Designing an antibody Fv against ArsD

The starting design is an antibody Fv directed at ArsD, an arsenite metallochaperone from Pseudomonadota.

Target: MKKLEIYDPAMCCSTGVCGPEVDPVLVQFAADLKWVAEQGVTVQRYNLGQEPQAFAANADVVKQMATGMDRLPVVLVDGEIVSAGIYLTRAQLAHKLGLA

Starting design: VH: QVQLVQSGAEMKKPGSSVKVSCKASGGTFSNYSTDWVRQAPGQGLEWMGGIIPLYGILKYAEKFQGRLTITADRATNTAYMELSSLRFEDTAIYYCARADLRGGRGLQLDYWGQGTLVTVSS VL: DIVMTQSPLSLPVTPGEPASISCRSNQSLLLSNGKSALNWYLQRPGQSPQVLIYFASNRYPGVPDRFSGSGSGTDFTLKISRVEAEDVGVYYCMQNLRAPYTFGPGTKVDIK

Backbone model:
Amino acid sequence: MKKLEIYDPAMCCSTGVCGPEVDPVLVQFAADLKWVAEQGVTVQRYNLGQEPQAFAANADVVKQMATGMDRLPVVLVDGEIVSAGIYLTRAQLAHKLGLA
Amino acid sequence: QVQLVQSGAEMKKPGSSVKVSCKASGGTFSNYSTDWVRQAPGQGLEWMGGIIPLYGILKYAEKFQGRLTITADRATNTAYMELSSLRFEDTAIYYCARADLRGGRGLQLDYWGQGTLVTVSS
Amino acid sequence: DIVMTQSPLSLPVTPGEPASISCRSNQSLLLSNGKSALNWYLQRPGQSPQVLIYFASNRYPGVPDRFSGSGSGTDFTLKISRVEAEDVGVYYCMQNLRAPYTFGPGTKVDIK
Repeated sequence: MKKLEIYDPAMCCSTGVCGPEVDPVLVQFAADLKWVAEQGVTVQRYNLGQEPQAFAANADVVKQMATGMDRLPVVLVDGEIVSAGIYLTRAQLAHKLGLA
Repeated sequence: QVQLVQSGAEMKKPGSSVKVSCKASGGTFSNYSTDWVRQAPGQGLEWMGGIIPLYGILKYAEKFQGRLTITADRATNTAYMELSSLRFEDTAIYYCARADLRGGRGLQLDYWGQGTLVTVSS
Repeated sequence: DIVMTQSPLSLPVTPGEPASISCRSNQSLLLSNGKSALNWYLQRPGQSPQVLIYFASNRYPGVPDRFSGSGSGTDFTLKISRVEAEDVGVYYCMQNLRAPYTFGPGTKVDIK
């Protein structure tokens, strides 16, 4: 069973979907992560503004942050970085996770 | 060697405000948080809030929301806390402490200031 | 909020003997990499706190090896293999998994 981890930039809440005017990319990404979890994948998501210790505890994530703020979100599959700086589409997530 | 030096003791009346400074010196070019922890006489430690300026992170414990303001001046490497609407139970030693987000040891508070006694009395 | 507890709250010791302090949280402190966001601090009389242990079991540089931390998740222990006179003070565990970060009530270690 695969594990998907997302290290998000600082956001007002865990998904970044806070209030009436939200980024459609973040809305779609939240839905895609729900779909991924329904496929039996363990999904964990961290928000830099709320959970900085999760970032500080991961040397690979810290290394990305040292490169720049635009390296978030950092996405890991089974502990290995598969993307940085973009929100993957559902098709990309499925591919990285071996679901299709 | 990192040092955190705080402003001096304060005598305050209930309902007033206090502002405490915390200046870091010596080797502070990494990403760091400045956290504020207080200790009432004979009591344990209480985390109040913290700031990591480079990443725009600012957090307050819920009990201080609305009366605690934490700021930082990156040009002078100085953090501040301001606590308003002071009460007798706010009498405490106020510490600043730092953690290095990118130091590889998590966000433990590895350097502490000397403490600032704030006494709230009529 | 994550509630931290410690036992005992008072620990009289004889120099040269071991000491053990327990810390518990009401929620798991596990991070995704298997480490726990649990730290130990010592506050000697009249001094600021100083860090002893991070990630439950890692000694901070310069901390004597007579101090050791163990445990994971919710149950943690700080051990001093041979207590020395300078080890007197109050020991706090602290979680920094999620804000508000919280300390245990402290364990006062005194020479008996």

Binder residues carry VH or VL and are numbered sequentially along each chain, not by an antibody scheme; unprefixed residues are the target's. The Fv sits over the L48–E51 loop and the helices after it. VH Y55 and VH I57 pack on L48, VH L107 lies across P52, Q53 and A56, and VL L31 and VL F55 meet A57. VL S32 hydrogen-bonds to the strand residues E5 and Y7.

Every structure and binding outcome here is computed; none is measured. Each mutant is compared with the parent, the best design so far, which stays until a mutant scores above it.

1. The first mutant is VH I57W/VL N33A. VH I57 packs on L48 and G49, and VL N33 hydrogen-bonds to the A57 backbone. The modelled interface improves, and this becomes the parent. VH W57 hydrogen-bonds to the G49 backbone and reaches P52, while VL A33 makes no lasting contact. The indole's polar NH and broad face may help, but neither edit is isolated.

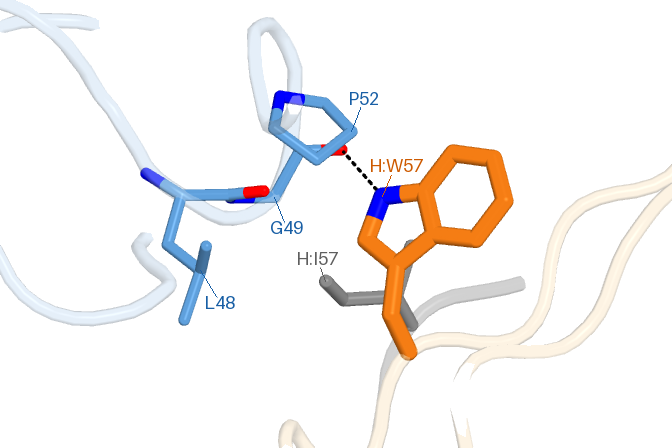
VH I57W beside L48, G49 and P52, with the old side chain gray, the new orange and the target's residues blue. Here and below, any dashes link polar atoms that lie close in one sampled model; only those that persist from model to model count as bonds in the text.

2. VH K59S/VL A99H changes residues that graze G49 and Q50, respectively. Predicted binding is weaker. VL H99 gains a backbone hydrogen bond with Q50 and packs on P52, but VH S59 loses touch, and VH I52 and VH Y55 release P52 and L48. Those losses may outweigh the gains.

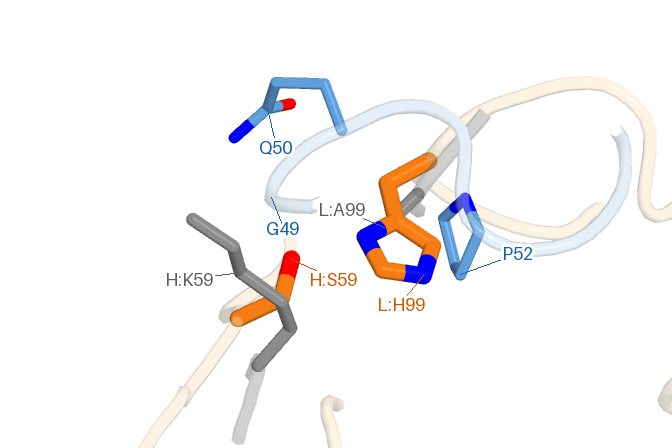
VL A99H and VH K59S with G49, Q50 and P52.

3. VH W57I/VH G103P replaces the tryptophan on G49 and P52, and a CDR-H3 glycine without stable contacts. The mutant scores far below the parent, with no reliable binding pose. Proline restricts the backbone and may distort the loop, though the tryptophan is also gone.

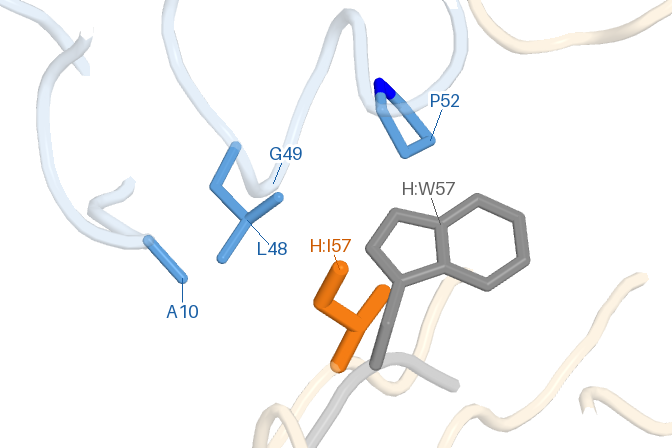
VH W57I with A10, L48, G49 and P52.

4. VH W57I/VL A99Y removes the same tryptophan, along with the alanine grazing Q50. This is a predicted gain, and both edits are kept. VH I57 packs on L48, G49 and P52. VL Y99 lies against G49, Q50 and P52 and forms a backbone hydrogen bond with Q50; its flat ring probably suits this stretch of loop. The tryptophan is dispensable here, which casts suspicion on the proline in mutant 3.

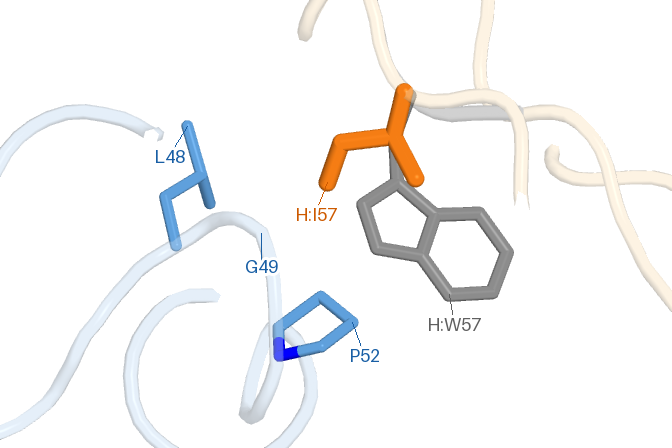
VH W57I with L48, G49 and P52.

5. In VH I57F/VL L97N, the isoleucine covers L48, G49 and P52, while the leucine only brushes Q50 and E51. The modelled interface deteriorates sharply, leaving no trustworthy pose. Since VH 57 accepted tryptophan earlier, size alone is an unconvincing cause; the leucine may help shape CDR-L3.

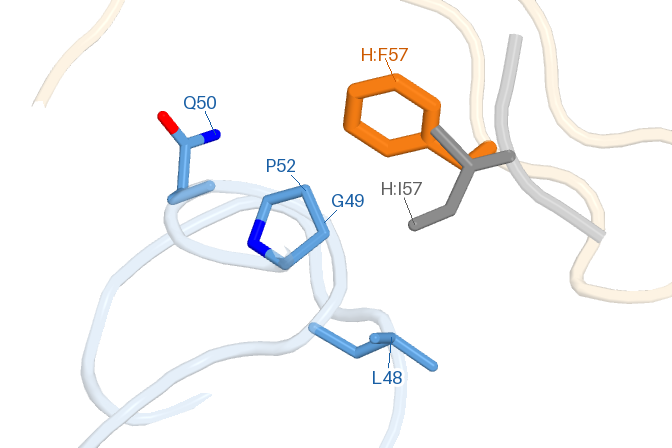
VH I57F with L48, G49, Q50 and P52.

6. VH Y55Q/VL Y99W swaps two tyrosines, the first on L48 and M65, the second on G49, Q50 and P52. Predicted binding is much weaker. VH Q55 packs only on M69, while VL W99 keeps the backbone bond but stops packing on Q50. VH I52 and VH I57 both leave P52. Uncovering the hydrophobic L48 and M65 is a plausible cost.

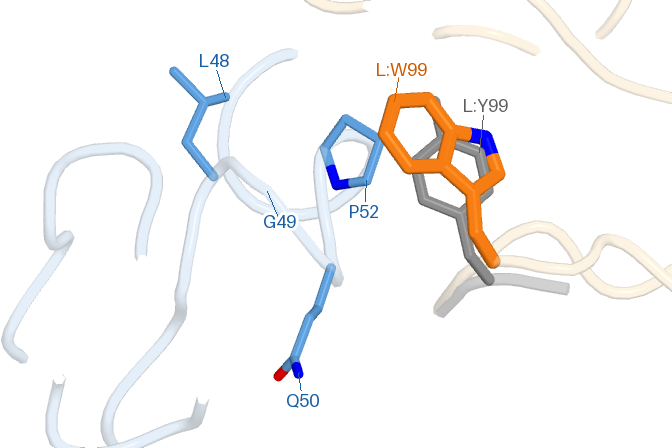
VL Y99W with L48, G49, Q50 and P52.

7. VH I52Q/VH L101I alters an isoleucine on P52 and a leucine with no persistent contact. The pair is predicted to be harmless, scoring about level, and is not kept. VH Q52 loses P52, and a salt bridge from VL R98 to E51 disappears, while VH I101 packs on A56 and M65. These changes may cancel.

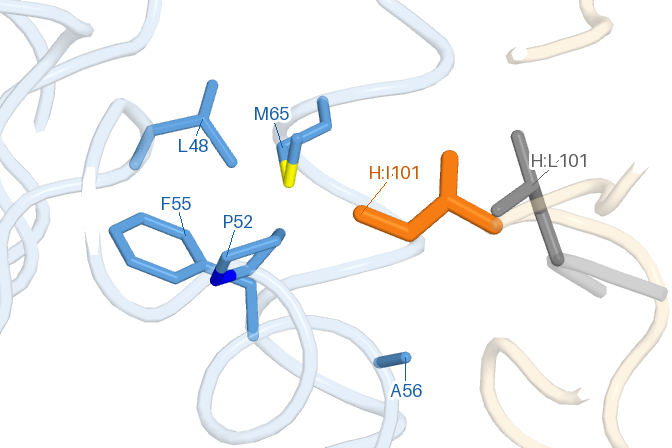
VH L101I with L48, P52, F55, A56 and M65.

8. VH L101I/VL Y101F pairs that leucine edit with one at a tyrosine skimming P52. The mutant scores above the parent and replaces it. The new side chains merely graze V62 and P52, respectively, but VL S32 gains a backbone hydrogen bond to Y46 and VL R98 packs on Q50. The benefit may be indirect, through how the loops settle.

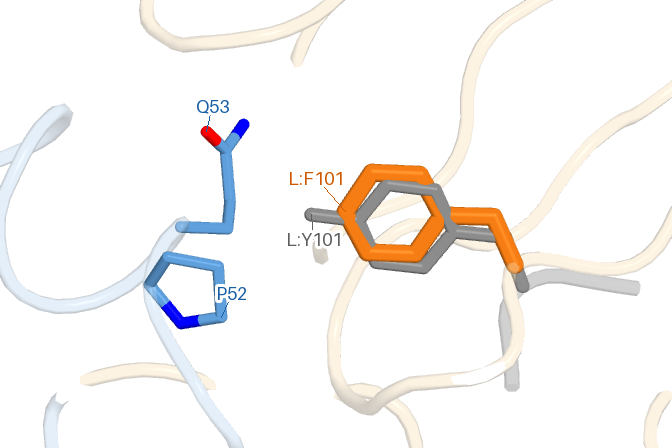
VL Y101F with P52 and Q53.

9. VH L107D/VL Y99G changes the leucine on P52, Q53 and A56 and the tyrosine on G49, Q50 and P52. A large predicted loss follows, and the Fv shifts to another pose. VH D107 now meets M69, and VL G99 has no stable contact. A carboxylate and a glycine probably cannot replace the nonpolar cover around P52.

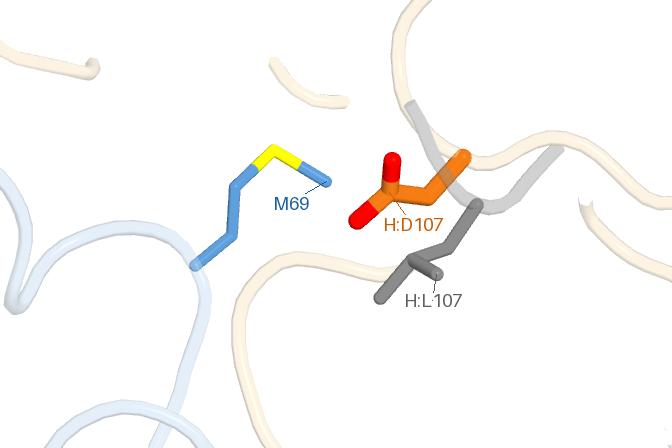
VH L107D with M69, the parent superimposed on the mutant's pose.

10. VH G103P/VL N58K edits two residues that make no regular contact. It is predicted to be very harmful. VH P103 packs on A59 and V62, and VL K58 stays clear. The backbone hydrogen bond to Q53 passes from VH L107 to VH G106, suggesting a rearranged CDR-H3, consistent with the suspicion about proline.

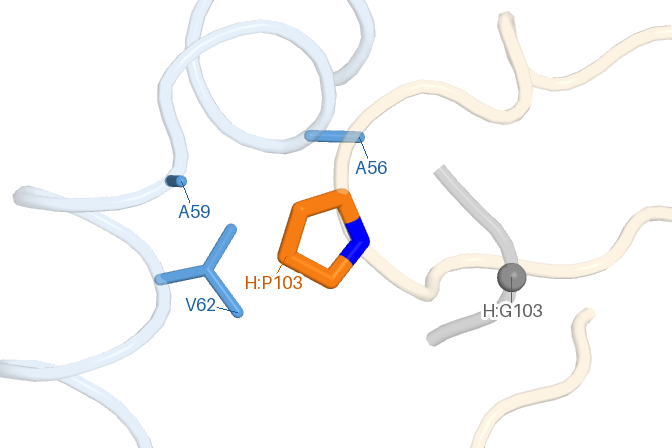
VH G103P with A56, A59 and V62, the parent superimposed on the mutant's pose.

11. In VH L54Y/VH G106R, the leucine skims M69 and the glycine skims Q53 and A56. The mutant scores far below the parent. Yet VH Y54 hydrogen-bonds to the backbone of M65 and A66, and VH R106 still grazes the same pair. Contacts do not explain this; the loop may need glycine's flexibility.

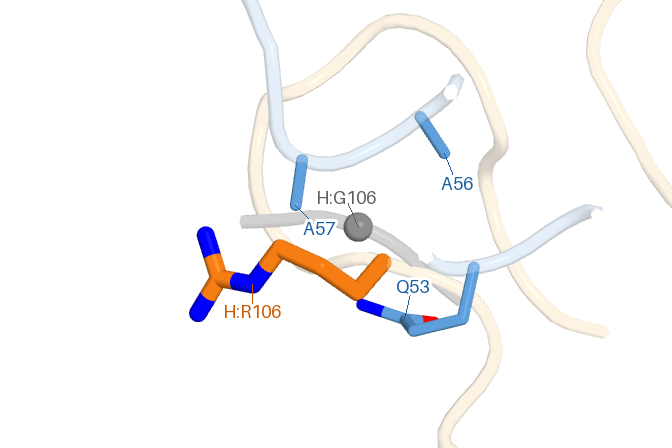
VH G106R with Q53, A56 and A57.

12. VH G106Y/VL F101H replaces that glycine and the phenylalanine at the edge of P52. Predicted binding is far weaker, and no dependable pose emerges. A ring may crowd or stiffen CDR-H3, though the more polar histidine could also matter.

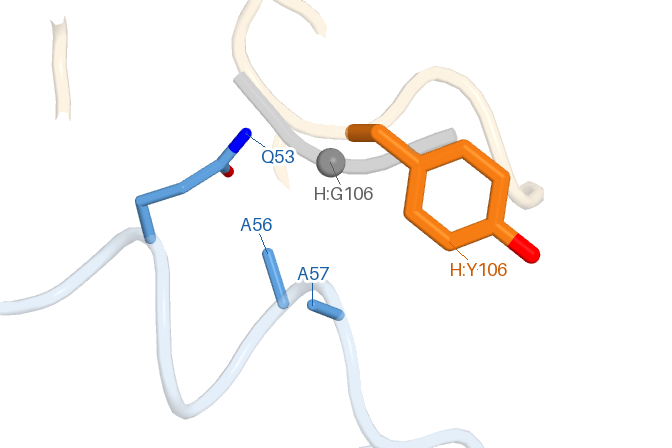
VH G106Y with Q53, A56 and A57.

13. VH Y55V/VH D100N changes the tyrosine on L48 and M65 and an aspartate with no lasting contact. The modelled interface deteriorates. VH V55 keeps both partners and adds M69, while VH N100 remains out of contact. Valine may cover the patch less fully, or the lost charge may matter within the loop.

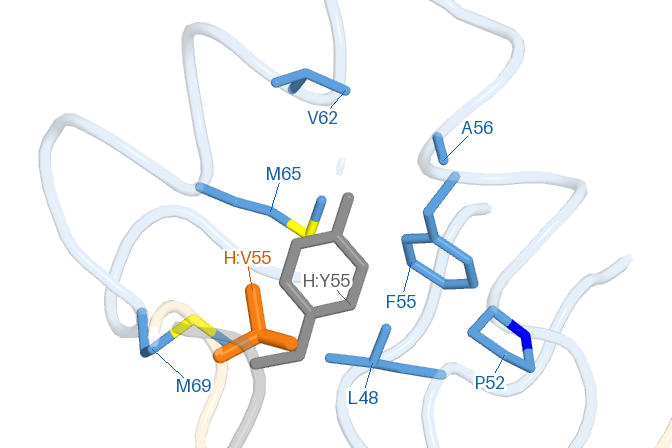
VH Y55V with L48, P52, F55, A56, V62, M65 and M69.

14. VH Y55K/VH L107Q edits the same tyrosine and the leucine across P52, Q53 and A56. The predicted loss is large, and the Fv cannot be placed reliably. Charged and polar groups are probably poor partners for these largely nonpolar surfaces.

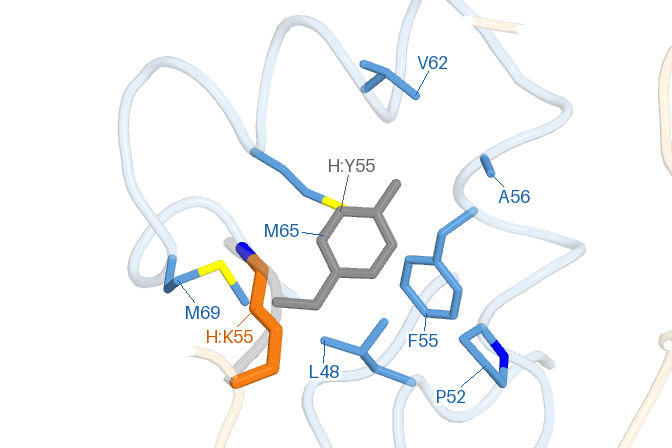
VH Y55K with L48, P52, F55, A56, V62, M65 and M69.

15. VH Y55T/VH G106Y revisits the tyrosine on L48 and M65 and the glycine near Q53 and A56. It scores far below the parent, without a credible pose. Threonine offers less hydrophobic surface, and the glycine is again lost; either could be responsible.

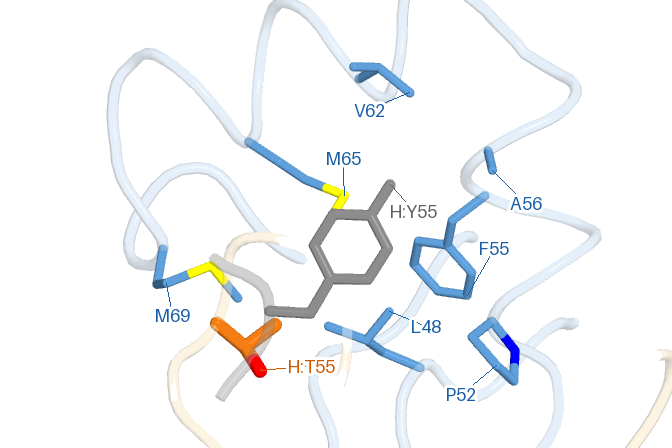
VH Y55T with L48, P52, F55, A56, V62, M65 and M69.

16. VH R105H/VL N96W replaces an arginine without stable contacts and an asparagine packed on Q53. The pair is predicted to be very harmful, and no pose is convincing. Tryptophan may be too bulky beside Q53, although the histidine is not tested separately.

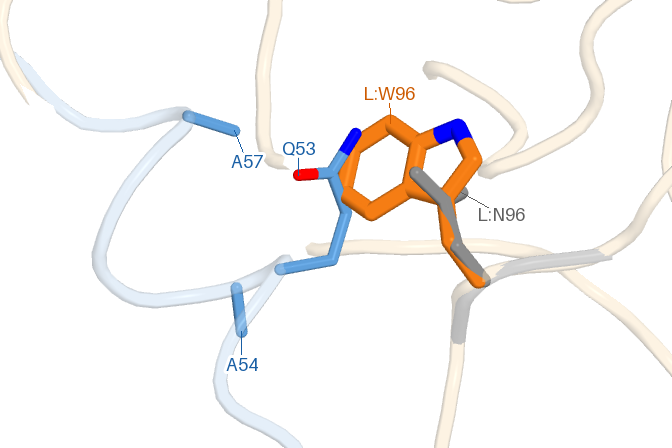
VL N96W with Q53, A54 and A57, the mutant superimposed on the parent's pose.

The best design is mutant 8, which differs from the start by VH L101I/VL N33A/VL A99Y/VL Y101F. Its predicted binding is far stronger than the starting design's, and its interface is modelled with moderate confidence.

Final design: VH: QVQLVQSGAEMKKPGSSVKVSCKASGGTFSNYSTDWVRQAPGQGLEWMGGIIPLYGILKYAEKFQGRLTITADRATNTAYMELSSLRFEDTAIYYCARADIRGGRGLQLDYWGQGTLVTVSS VL: DIVMTQSPLSLPVTPGEPASISCRSNQSLLLSAGKSALNWYLQRPGQSPQVLIYFASNRYPGVPDRFSGSGSGTDFTLKISRVEAEDVGVYYCMQNLRYPFTFGPGTKVDIK

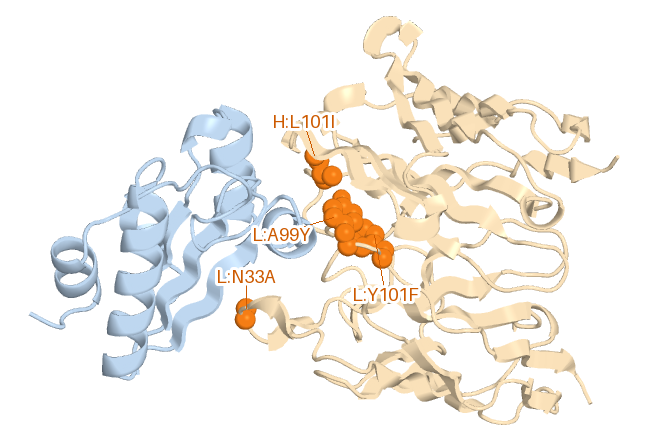
The final complex, with ArsD pale blue, the Fv pale orange and side chains that differ from the start as orange spheres.

The predictions favor nonpolar cover around P52 and L48: leucine at VH 107 on P52, Q53 and A56, tyrosine at VL 99 along G49 to P52, tyrosine at VH 55 on L48 and M65, and isoleucine at VH 57, where tryptophan also appears workable. Polar contacts accompany this packing: VL R98 pairs with E51, VH K59 bonds to the G49 backbone, VL S32 to E5 and Y46, and the backbones of VH L107 and VL Y99 to Q53 and Q50.

They also favor keeping the glycines at VH 103 and VH 106, and avoiding polar or charged replacements at VH 55 and VH 107, and probably bulk at VL 96. Because every mutant carries two edits, these preferences are inferences, firmest where several mutants agree.